The target is rubrerythrin from Clostridium niameyense, or possibly one domain of it. The site is a helical surface where greasy side chains lie among charged and polar ones, and an 86-residue minibinder meets it with its first and third helices.

Target sequence: MSYTIIDIINNLIYIEEKGFEMFKKISQSTEDIRMKVLADTFAKQEQKHKRYYEDIKNNIEENLQEYIDFYAYDKISSKIQQFKSKLVIPNIDNVNKLINFAVELEEDNLALLLDVKGQLVRRESDTNTLAYNTMLTIIEEEKKHVELFTPYIKNKN

Starting binder: MARRRDDDDDDDAEFLRELADAMRESLLEYVKSNKNSALAREFKKLFNRYIDRLEALIDDGDEVVSENAIDFLIFLLDRLLARILQ

Folding the sequences together gives this model.
Amino acid sequence: MSYTIIDIINNLIYIEEKGFEMFKKISQSTEDIRMKVLADTFAKQEQKHKRYYEDIKNNIEENLQEYIDFYAYDKISSKIQQFKSKLVIPNIDNVNKLINFAVELEEDNLALLLDVKGQLVRRESDTNTLAYNTMLTIIEEEKKHVELFTPYIKNKN
Amino acid sequence: MARRRDDDDDDDAEFLRELADAMRESLLEYVKSNKNSALAREFKKLFNRYIDRLEALIDDGDEVVSENAIDFLIFLLDRLLARILQ
Repeated sequence: MSYTIIDIINNLIYIEEKGFEMFKKISQSTEDIRMKVLADTFAKQEQKHKRYYEDIKNNIEENLQEYIDFYAYDKISSKIQQFKSKLVIPNIDNVNKLINFAVELEEDNLALLLDVKGQLVRRESDTNTLAYNTMLTIIEEEKKHVELFTPYIKNKN
Repeated sequence: MARRRDDDDDDDAEFLRELADAMRESLLEYVKSNKNSALAREFKKLFNRYIDRLEALIDDGDEVVSENAIDFLIFLLDRLLARILQ
């Protein structure tokens, strides 16, 4: 079977859906109104990220014949599975822990995206591919999220 | 080399607006589910004015706002929820 950037994007969509489910569980499991509203806020953000990836996927043509190298995809898939195995809700009993969890999830997501981009490049011409340039677009968008959150982590830790 | 200073400020303001819009919707859903539509309309106006001001300050390069944006969002949420709890 041949793999494309669509296969990567489908995994990103799955990850965002899991993020949504985690924040909804947090919201449903607390009676603290601050926690409910914030967890629902982060759940809405995960849904927005999912829609962003769906829109990217829907705009990718049948451009034909660009396939990801099998060995590169095998490493990418392994990184994605490792990331998925870490998607567990920690013990969250206050707002600071909730926000730290959201920030860590965003930082880990960016790290995963950077790893995926790195695995796509085996030679200079790989930077001209749809897969590489799609990852660049996705990474630039995700950096915006991390940059707003980074000062919060530094100021509280 | 292009202008570099404004890119970070614009990105911060854009994501702040995105996150704030999600928080506003979540808060309004909670307020409306308690059948207080007048309070929901008041909260929407206060939220939007506050976020418009924060966004403008970040766009102008205010480092205190950009470095503490999340804390300002939590402060707004806390003030509005205090109105609900009376």

Every structure and change in binding here comes from computation, not from the lab. Each mutant is compared with the parent sequence, the best design up to that point, and its swaps are carried forward only if it does better.

The binder's Asp71, in helix 3, rests against target Tyr152 and forms a salt bridge with Lys156. Is swapping aspartate 71 to alanine likely to hurt the interaction? No, predicted binding stays about the same. Alanine still reaches Tyr152, while binder Asn68 gains a hydrogen bond to target Asn155 and binder Ile70 loses touch with target Ile99. The bridge appears dispensable.

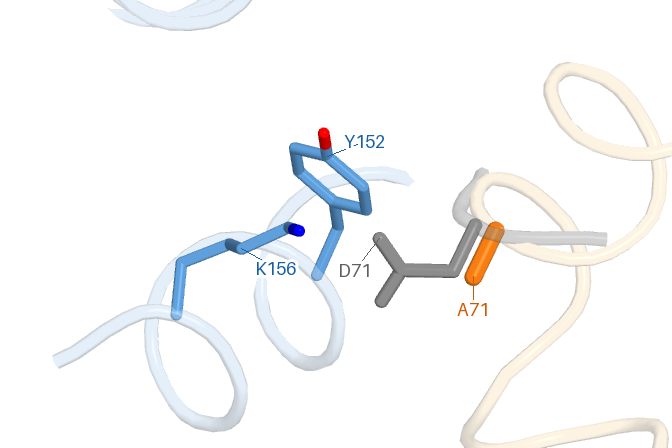
Aspartate 71 to alanine near target Tyr152 and Lys156, with the old side chain in gray, the new one in orange and target residues in blue. The close-ups each come from a single predicted structure, whose polar contacts are dashed; the description keeps to bonds found in a majority of the models.

In helix 1, binder Glu25 lies against target Lys44. What happens if we go with glutamate 25 to isoleucine? Predicted binding gets much weaker, and the model finds no convincing placement for the binder. An acid plausibly suits a lysine neighbor better than a branched hydrocarbon does, though that contact hardly explains so large a drop.

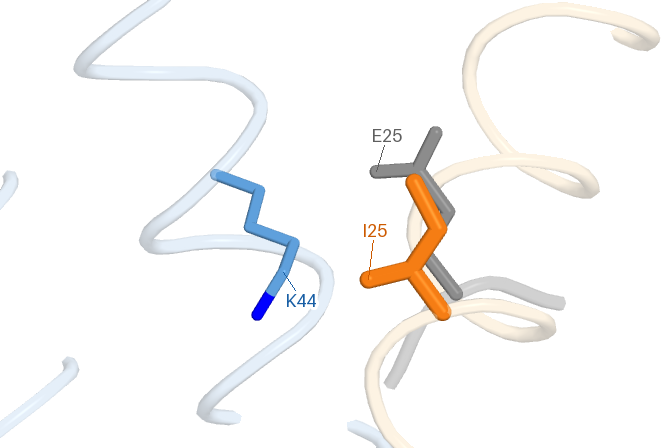
Glutamate 25 to isoleucine beside target Lys44.

The backbone of binder Glu67 hydrogen-bonds to target Asn155, and farther along helix 3, Leu81 sits against target Ile33 and Arg34. Does swapping glutamate 67 to threonine and leucine 81 to glutamate weaken or strengthen binding? It weakens it sharply in the prediction, leaving no dependable arrangement of the two chains. A charge next to Ile33 may be costly, but either swap could be responsible.

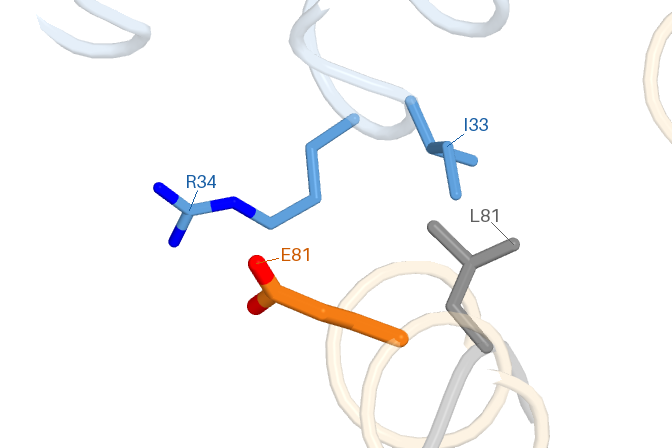
Leucine 81 to glutamate near target Ile33 and Arg34.

Binder Asp78 leans on target Arg34 and makes a salt bridge with it. Would aspartate 78 to lysine be likely to hurt? Yes, the predicted loss is large, and the binder no longer docks reliably. The swap puts a positive charge beside a positive arginine, which probably turns attraction into repulsion.

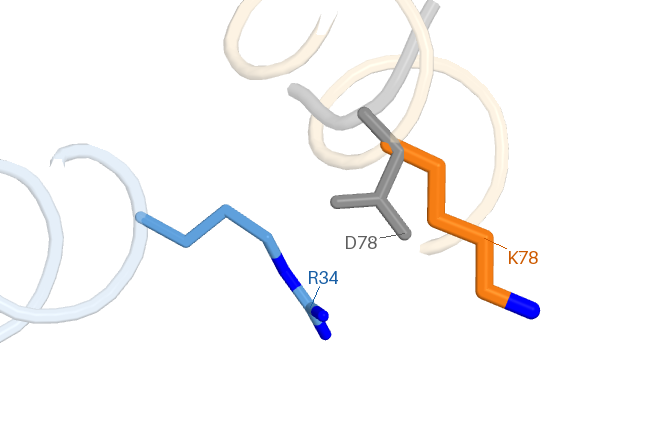
Aspartate 78 to lysine by target Arg34, with the mutant laid onto the parent's pose.

Binder Asp11 touches target Lys144 and lies near the like-charged Glu147, while binder Leu77 covers target Val37 and Leu38. What happens with aspartate 11 to glycine plus leucine 77 to isoleucine? Modelled binding falls a long way. Glycine only grazes Lys144, isoleucine keeps Leu38 but loses Val37, and binder Leu19 parts from target Phe149. Glycine may loosen the helix, or isoleucine may fit the greasy patch poorly; this mutant cannot separate the two.

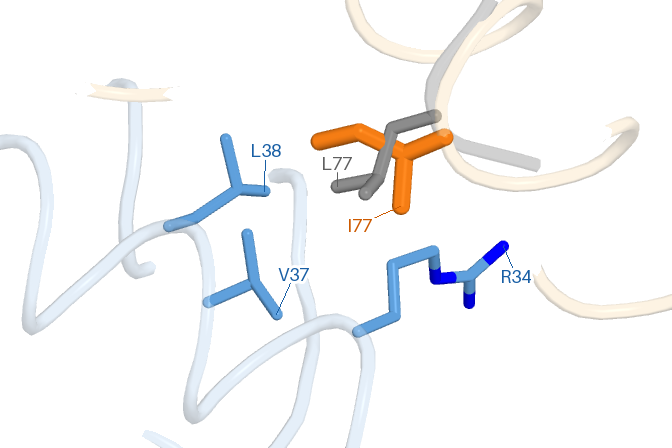
Leucine 77 to isoleucine with target Arg34, Val37 and Leu38.

Binder Ser26 meets target Asp40 and hydrogen-bonds to the backbone of Thr41, and binder Glu29 bridges to target Lys44. Do serine 26 to alanine and glutamate 29 to aspartate weaken or strengthen binding? Neither; the prediction is roughly steady. Alanine gives up the hydrogen bond but touches Asp40 and Lys44, and the shorter acid keeps the bridge. Binder Ala22 trades target Thr41 and Lys44 for Gln45. Small adjustments seem tolerable here.

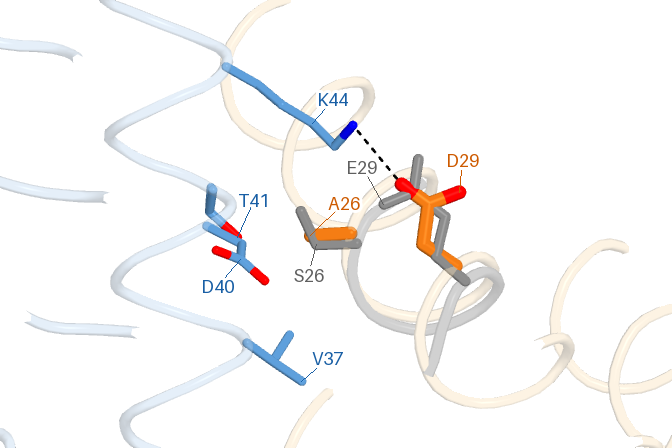
Serine 26 to alanine and glutamate 29 to aspartate among target Val37, Asp40, Thr41 and Lys44.

In the parent sequence, Ala22 nestles against target Thr41 and Lys44. Is alanine 22 to serine likely to hurt? No, it is predicted to help. Serine stays against Lys44 and hydrogen-bonds to target Gln45 and Lys48, while the backbone of binder Glu18 also bonds to Gln45. A hydroxyl probably gives these polar neighbors a partner without much added bulk. This mutant becomes the parent sequence.

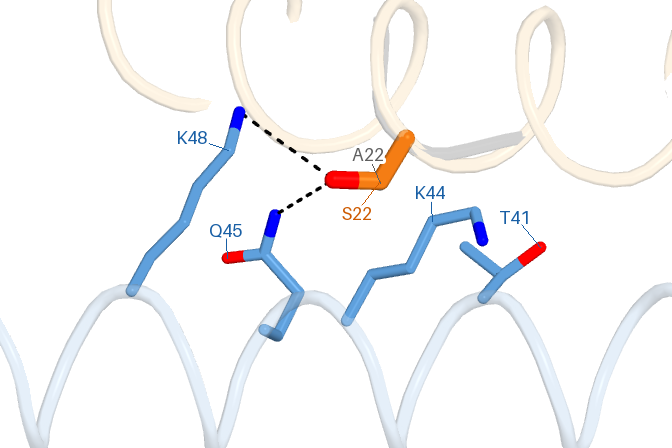
Alanine 22 to serine with target Thr41, Lys44, Gln45 and Lys48.

Binder Asp11 now forms a salt bridge with target Lys144 as well as touching it. What happens if we choose aspartate 11 to asparagine? Very little; computed binding is roughly unchanged. The similarly sized amide keeps the contact without the bridge, and binder Asn68 picks up a hydrogen bond to target Asn155. A negative charge looks optional here.

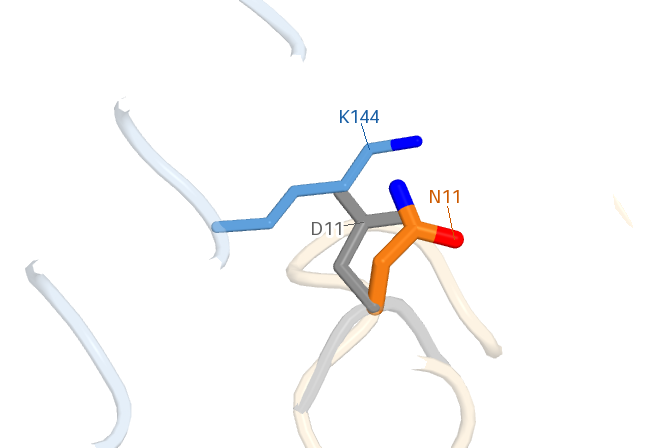
Aspartate 11 to asparagine beside target Lys144.

Binder Glu67 has its backbone bond to target Asn155, and binder Ile74 rests on target Ile99. Do glutamate 67 to aspartate and isoleucine 74 to valine weaken or strengthen binding? They weaken the predicted interaction greatly. Asp67 meets target Pro151 instead, and valine only brushes target Val95 and Ile99. Binder Glu18 and Ser26 also lose packing against target Gln45 and Val37, respectively. Valine may be too short, though the swap at 67 could matter as much.

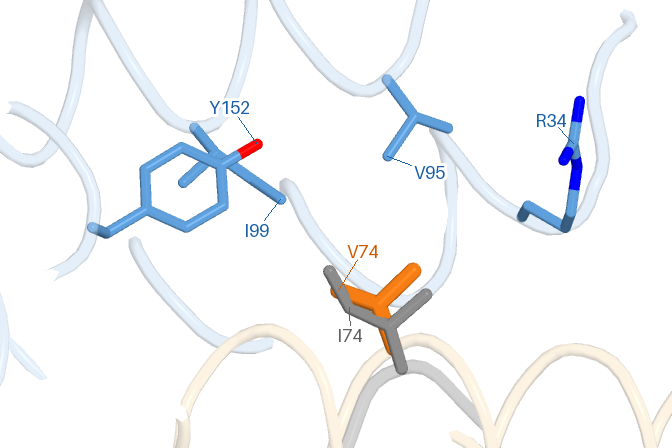
Isoleucine 74 to valine near target Arg34, Val95, Ile99 and Tyr152.

Binder Asp12 sits near another negative charge, target Glu147. Should we expect aspartate 12 to asparagine to hurt? No, predicted binding stays much the same. Asparagine removes the like-charge pairing and only skims target Lys144, Glu147 and Leu148. Any repulsion at this edge was probably mild.

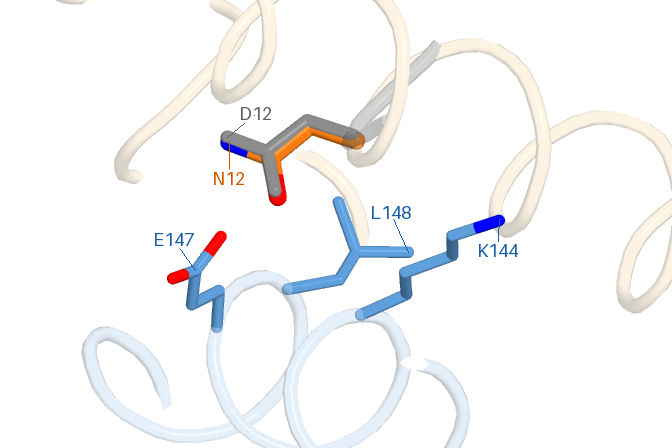
Aspartate 12 to asparagine near target Lys144, Glu147 and Leu148.

Midway along helix 1, binder Met23 presses against target Thr41. What comes of methionine 23 to glutamine? Predicted binding gets far weaker, with no trustworthy model of the complex. Glutamine is similar in length but polar, so this spot may need a greasy side chain, either for the interface or for the binder's own fold.

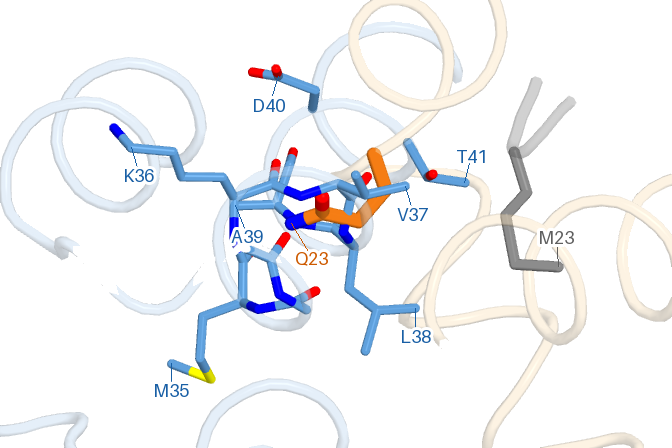
Methionine 23 to glutamine beside target Ile33 through Thr41, with the mutant laid onto the parent's pose.

Binder Glu18 lies against target Gln45 and Lys48, its backbone bonded to Gln45, while binder Leu81 meets target Ile33 and Arg34. Do glutamate 18 to tyrosine and leucine 81 to tryptophan weaken or strengthen binding? They weaken it heavily in the model, which cannot place the binder with any assurance. Either ring might crowd its neighbors. Both replacements of Leu81 have come with a second swap, so its share remains unknown.

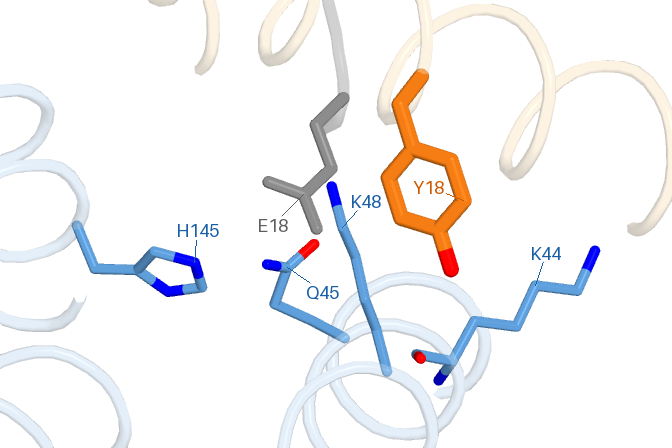
Glutamate 18 to tyrosine with target Lys44, Gln45, Lys48 and His145.

Binder Phe15 spans target His145, Leu148 and Phe149, and binder Glu29 pairs with target Lys44. Are phenylalanine 15 to threonine and glutamate 29 to aspartate likely to hurt? No, together they improve predicted binding. Threonine keeps His145 and Leu148 but not Phe149, and aspartate keeps the salt bridge. Binder Leu19 gains target Leu148, and binder Ser22 settles against target Gln45. Target Lys48 now bonds to the backbone of binder Glu18 instead of Ser22, although Glu18 loses its packing against Gln45 and Lys48. A smaller residue at 15 may let the helix reseat, but neither swap is tested alone. Both enter the parent sequence.

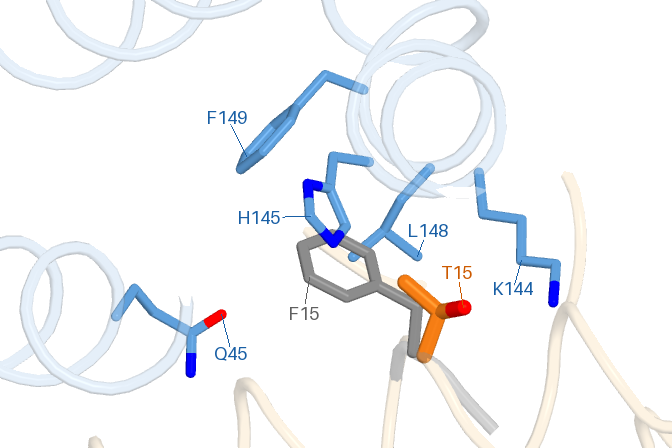
Phenylalanine 15 to threonine with target Gln45, Lys144, His145, Leu148 and Phe149.

Near the end of helix 3, binder Ile84 has no lasting contact with the target. What happens with isoleucine 84 to valine? Nothing much; predicted binding is about level. Valine makes no consistent contact either, so this modest trim seems to fall outside the interface.

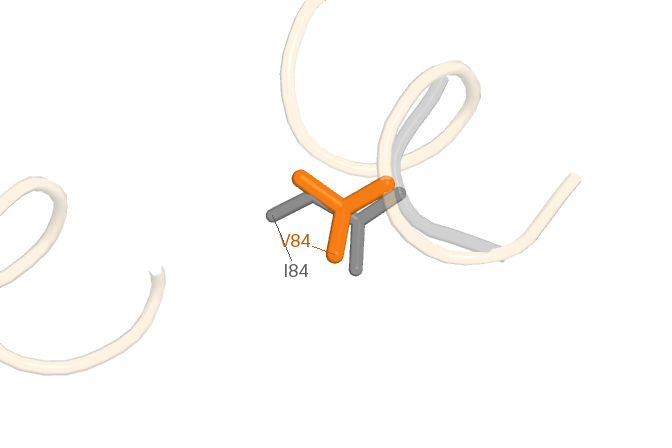
Isoleucine 84 to valine, with no target residue close enough to draw.

Binder Leu27 just reaches target Val37, and binder Asn68 just reaches target Asn155. Do leucine 27 to proline and asparagine 68 to glycine weaken or strengthen binding? The computed interaction is far weaker, and no credible docking emerges. Such faint contacts explain little. Proline interrupts helical hydrogen bonding and glycine adds flexibility, so either may disturb the fold.

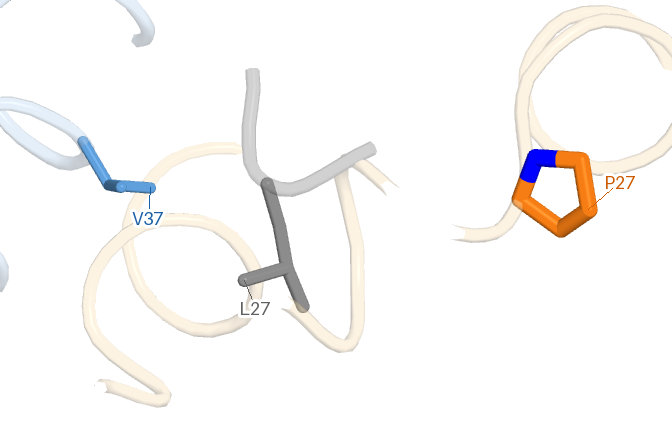
Leucine 27 to proline near target Val37, with the mutant laid onto the parent's pose.

Binder Asp11 bridges to target Lys144, and binder Ile70 sits among target Leu148, Phe149 and Tyr152. Is swapping both aspartate 11 and isoleucine 70 to arginine likely to hurt? Yes, the model predicts a steep loss, and the binder shifts position. Arg11 scarcely reaches target Glu147. Arg70 hydrogen-bonds to target Asn96 and Asn100 and touches Ile99 and Tyr152, leaving Leu148 and Phe149 to binder Ala69. The new bonds may be a poor trade for isoleucine's greasy fit, though Arg11 could share the blame.

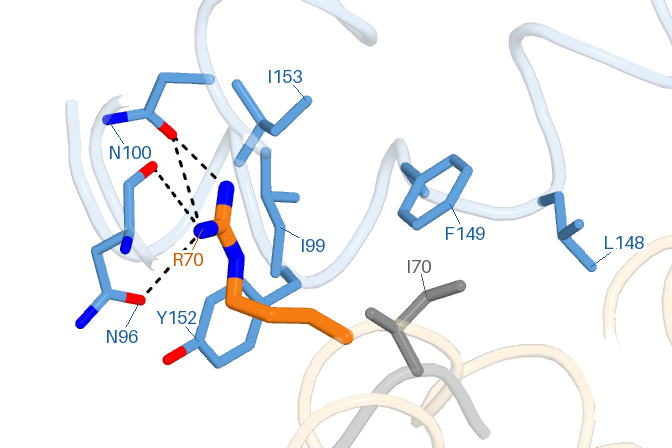
Isoleucine 70 to arginine with target Asn96, Ile99, Asn100, Leu148, Phe149, Tyr152 and Ile153.

Binder Leu16 touches target Leu148, and binder Tyr30 touches target Ile33. What happens if we take leucine 16 to phenylalanine and tyrosine 30 to methionine? Predicted binding hardly moves. Phenylalanine only glances off Leu148, while methionine reaches both Ile33 and Val37. Binder Ser26 trades target Val37 for a hydrogen bond to Asp40, binder Asp29 nears that same acid, and binder Ile74 loses target Ile99. The gains and losses may cancel.

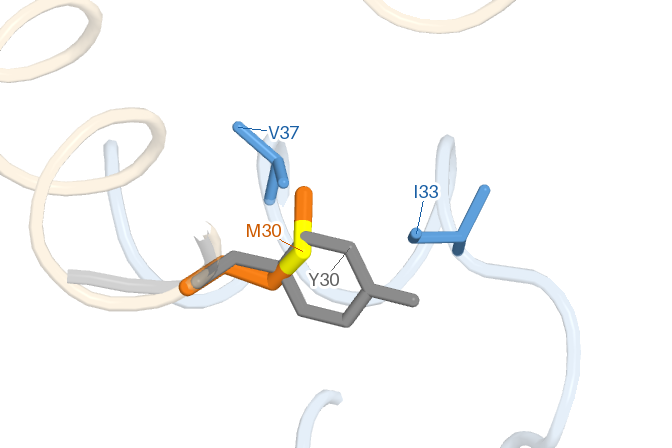
Tyrosine 30 to methionine beside target Ile33 and Val37.

The best design overall carries alanine 22 to serine, phenylalanine 15 to threonine and glutamate 29 to aspartate. It is predicted to bind better than the starting binder, with a confidently modelled interface.

Final binder: MARRRDDDDDDDAETLRELADSMRESLLDYVKSNKNSALAREFKKLFNRYIDRLEALIDDGDEVVSENAIDFLIFLLDRLLARILQ

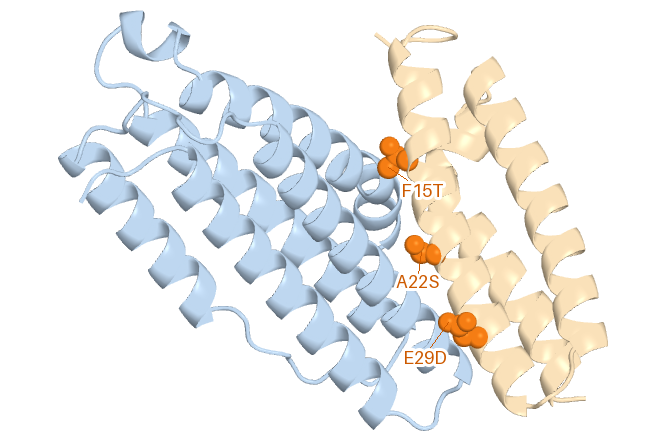
The final complex, with the target pale blue, the binder pale orange and side chains that differ from the start as orange spheres.

So what does this target want? The predictions favor greasy side chains over its greasy patches: binder Leu19 and Ile70 on target Leu148 and Phe149, binder Ile74 on target Ile99 and Tyr152, and binder Leu77 and Leu81 on the stretch from target Ile33 to Leu38. That advice rests on contacts and paired swaps. Single swaps more directly support keeping binder Met23 against target Thr41, Glu25 beside target Lys44 and Asp78 opposite target Arg34.

They also favor a small hydrogen-bonding residue at binder position 22, facing target Gln45, and threonine at 15 together with aspartate at 29, which bridges to target Lys44. The acids at binder positions 11, 12 and 71 each look optional. The modelled results argue against a positive charge facing Arg34, a polar residue at 23 or a greasy one at 25 and, more tentatively, against helix breakers, bulky rings at 18 and 81, or charges in the hydrophobic patches.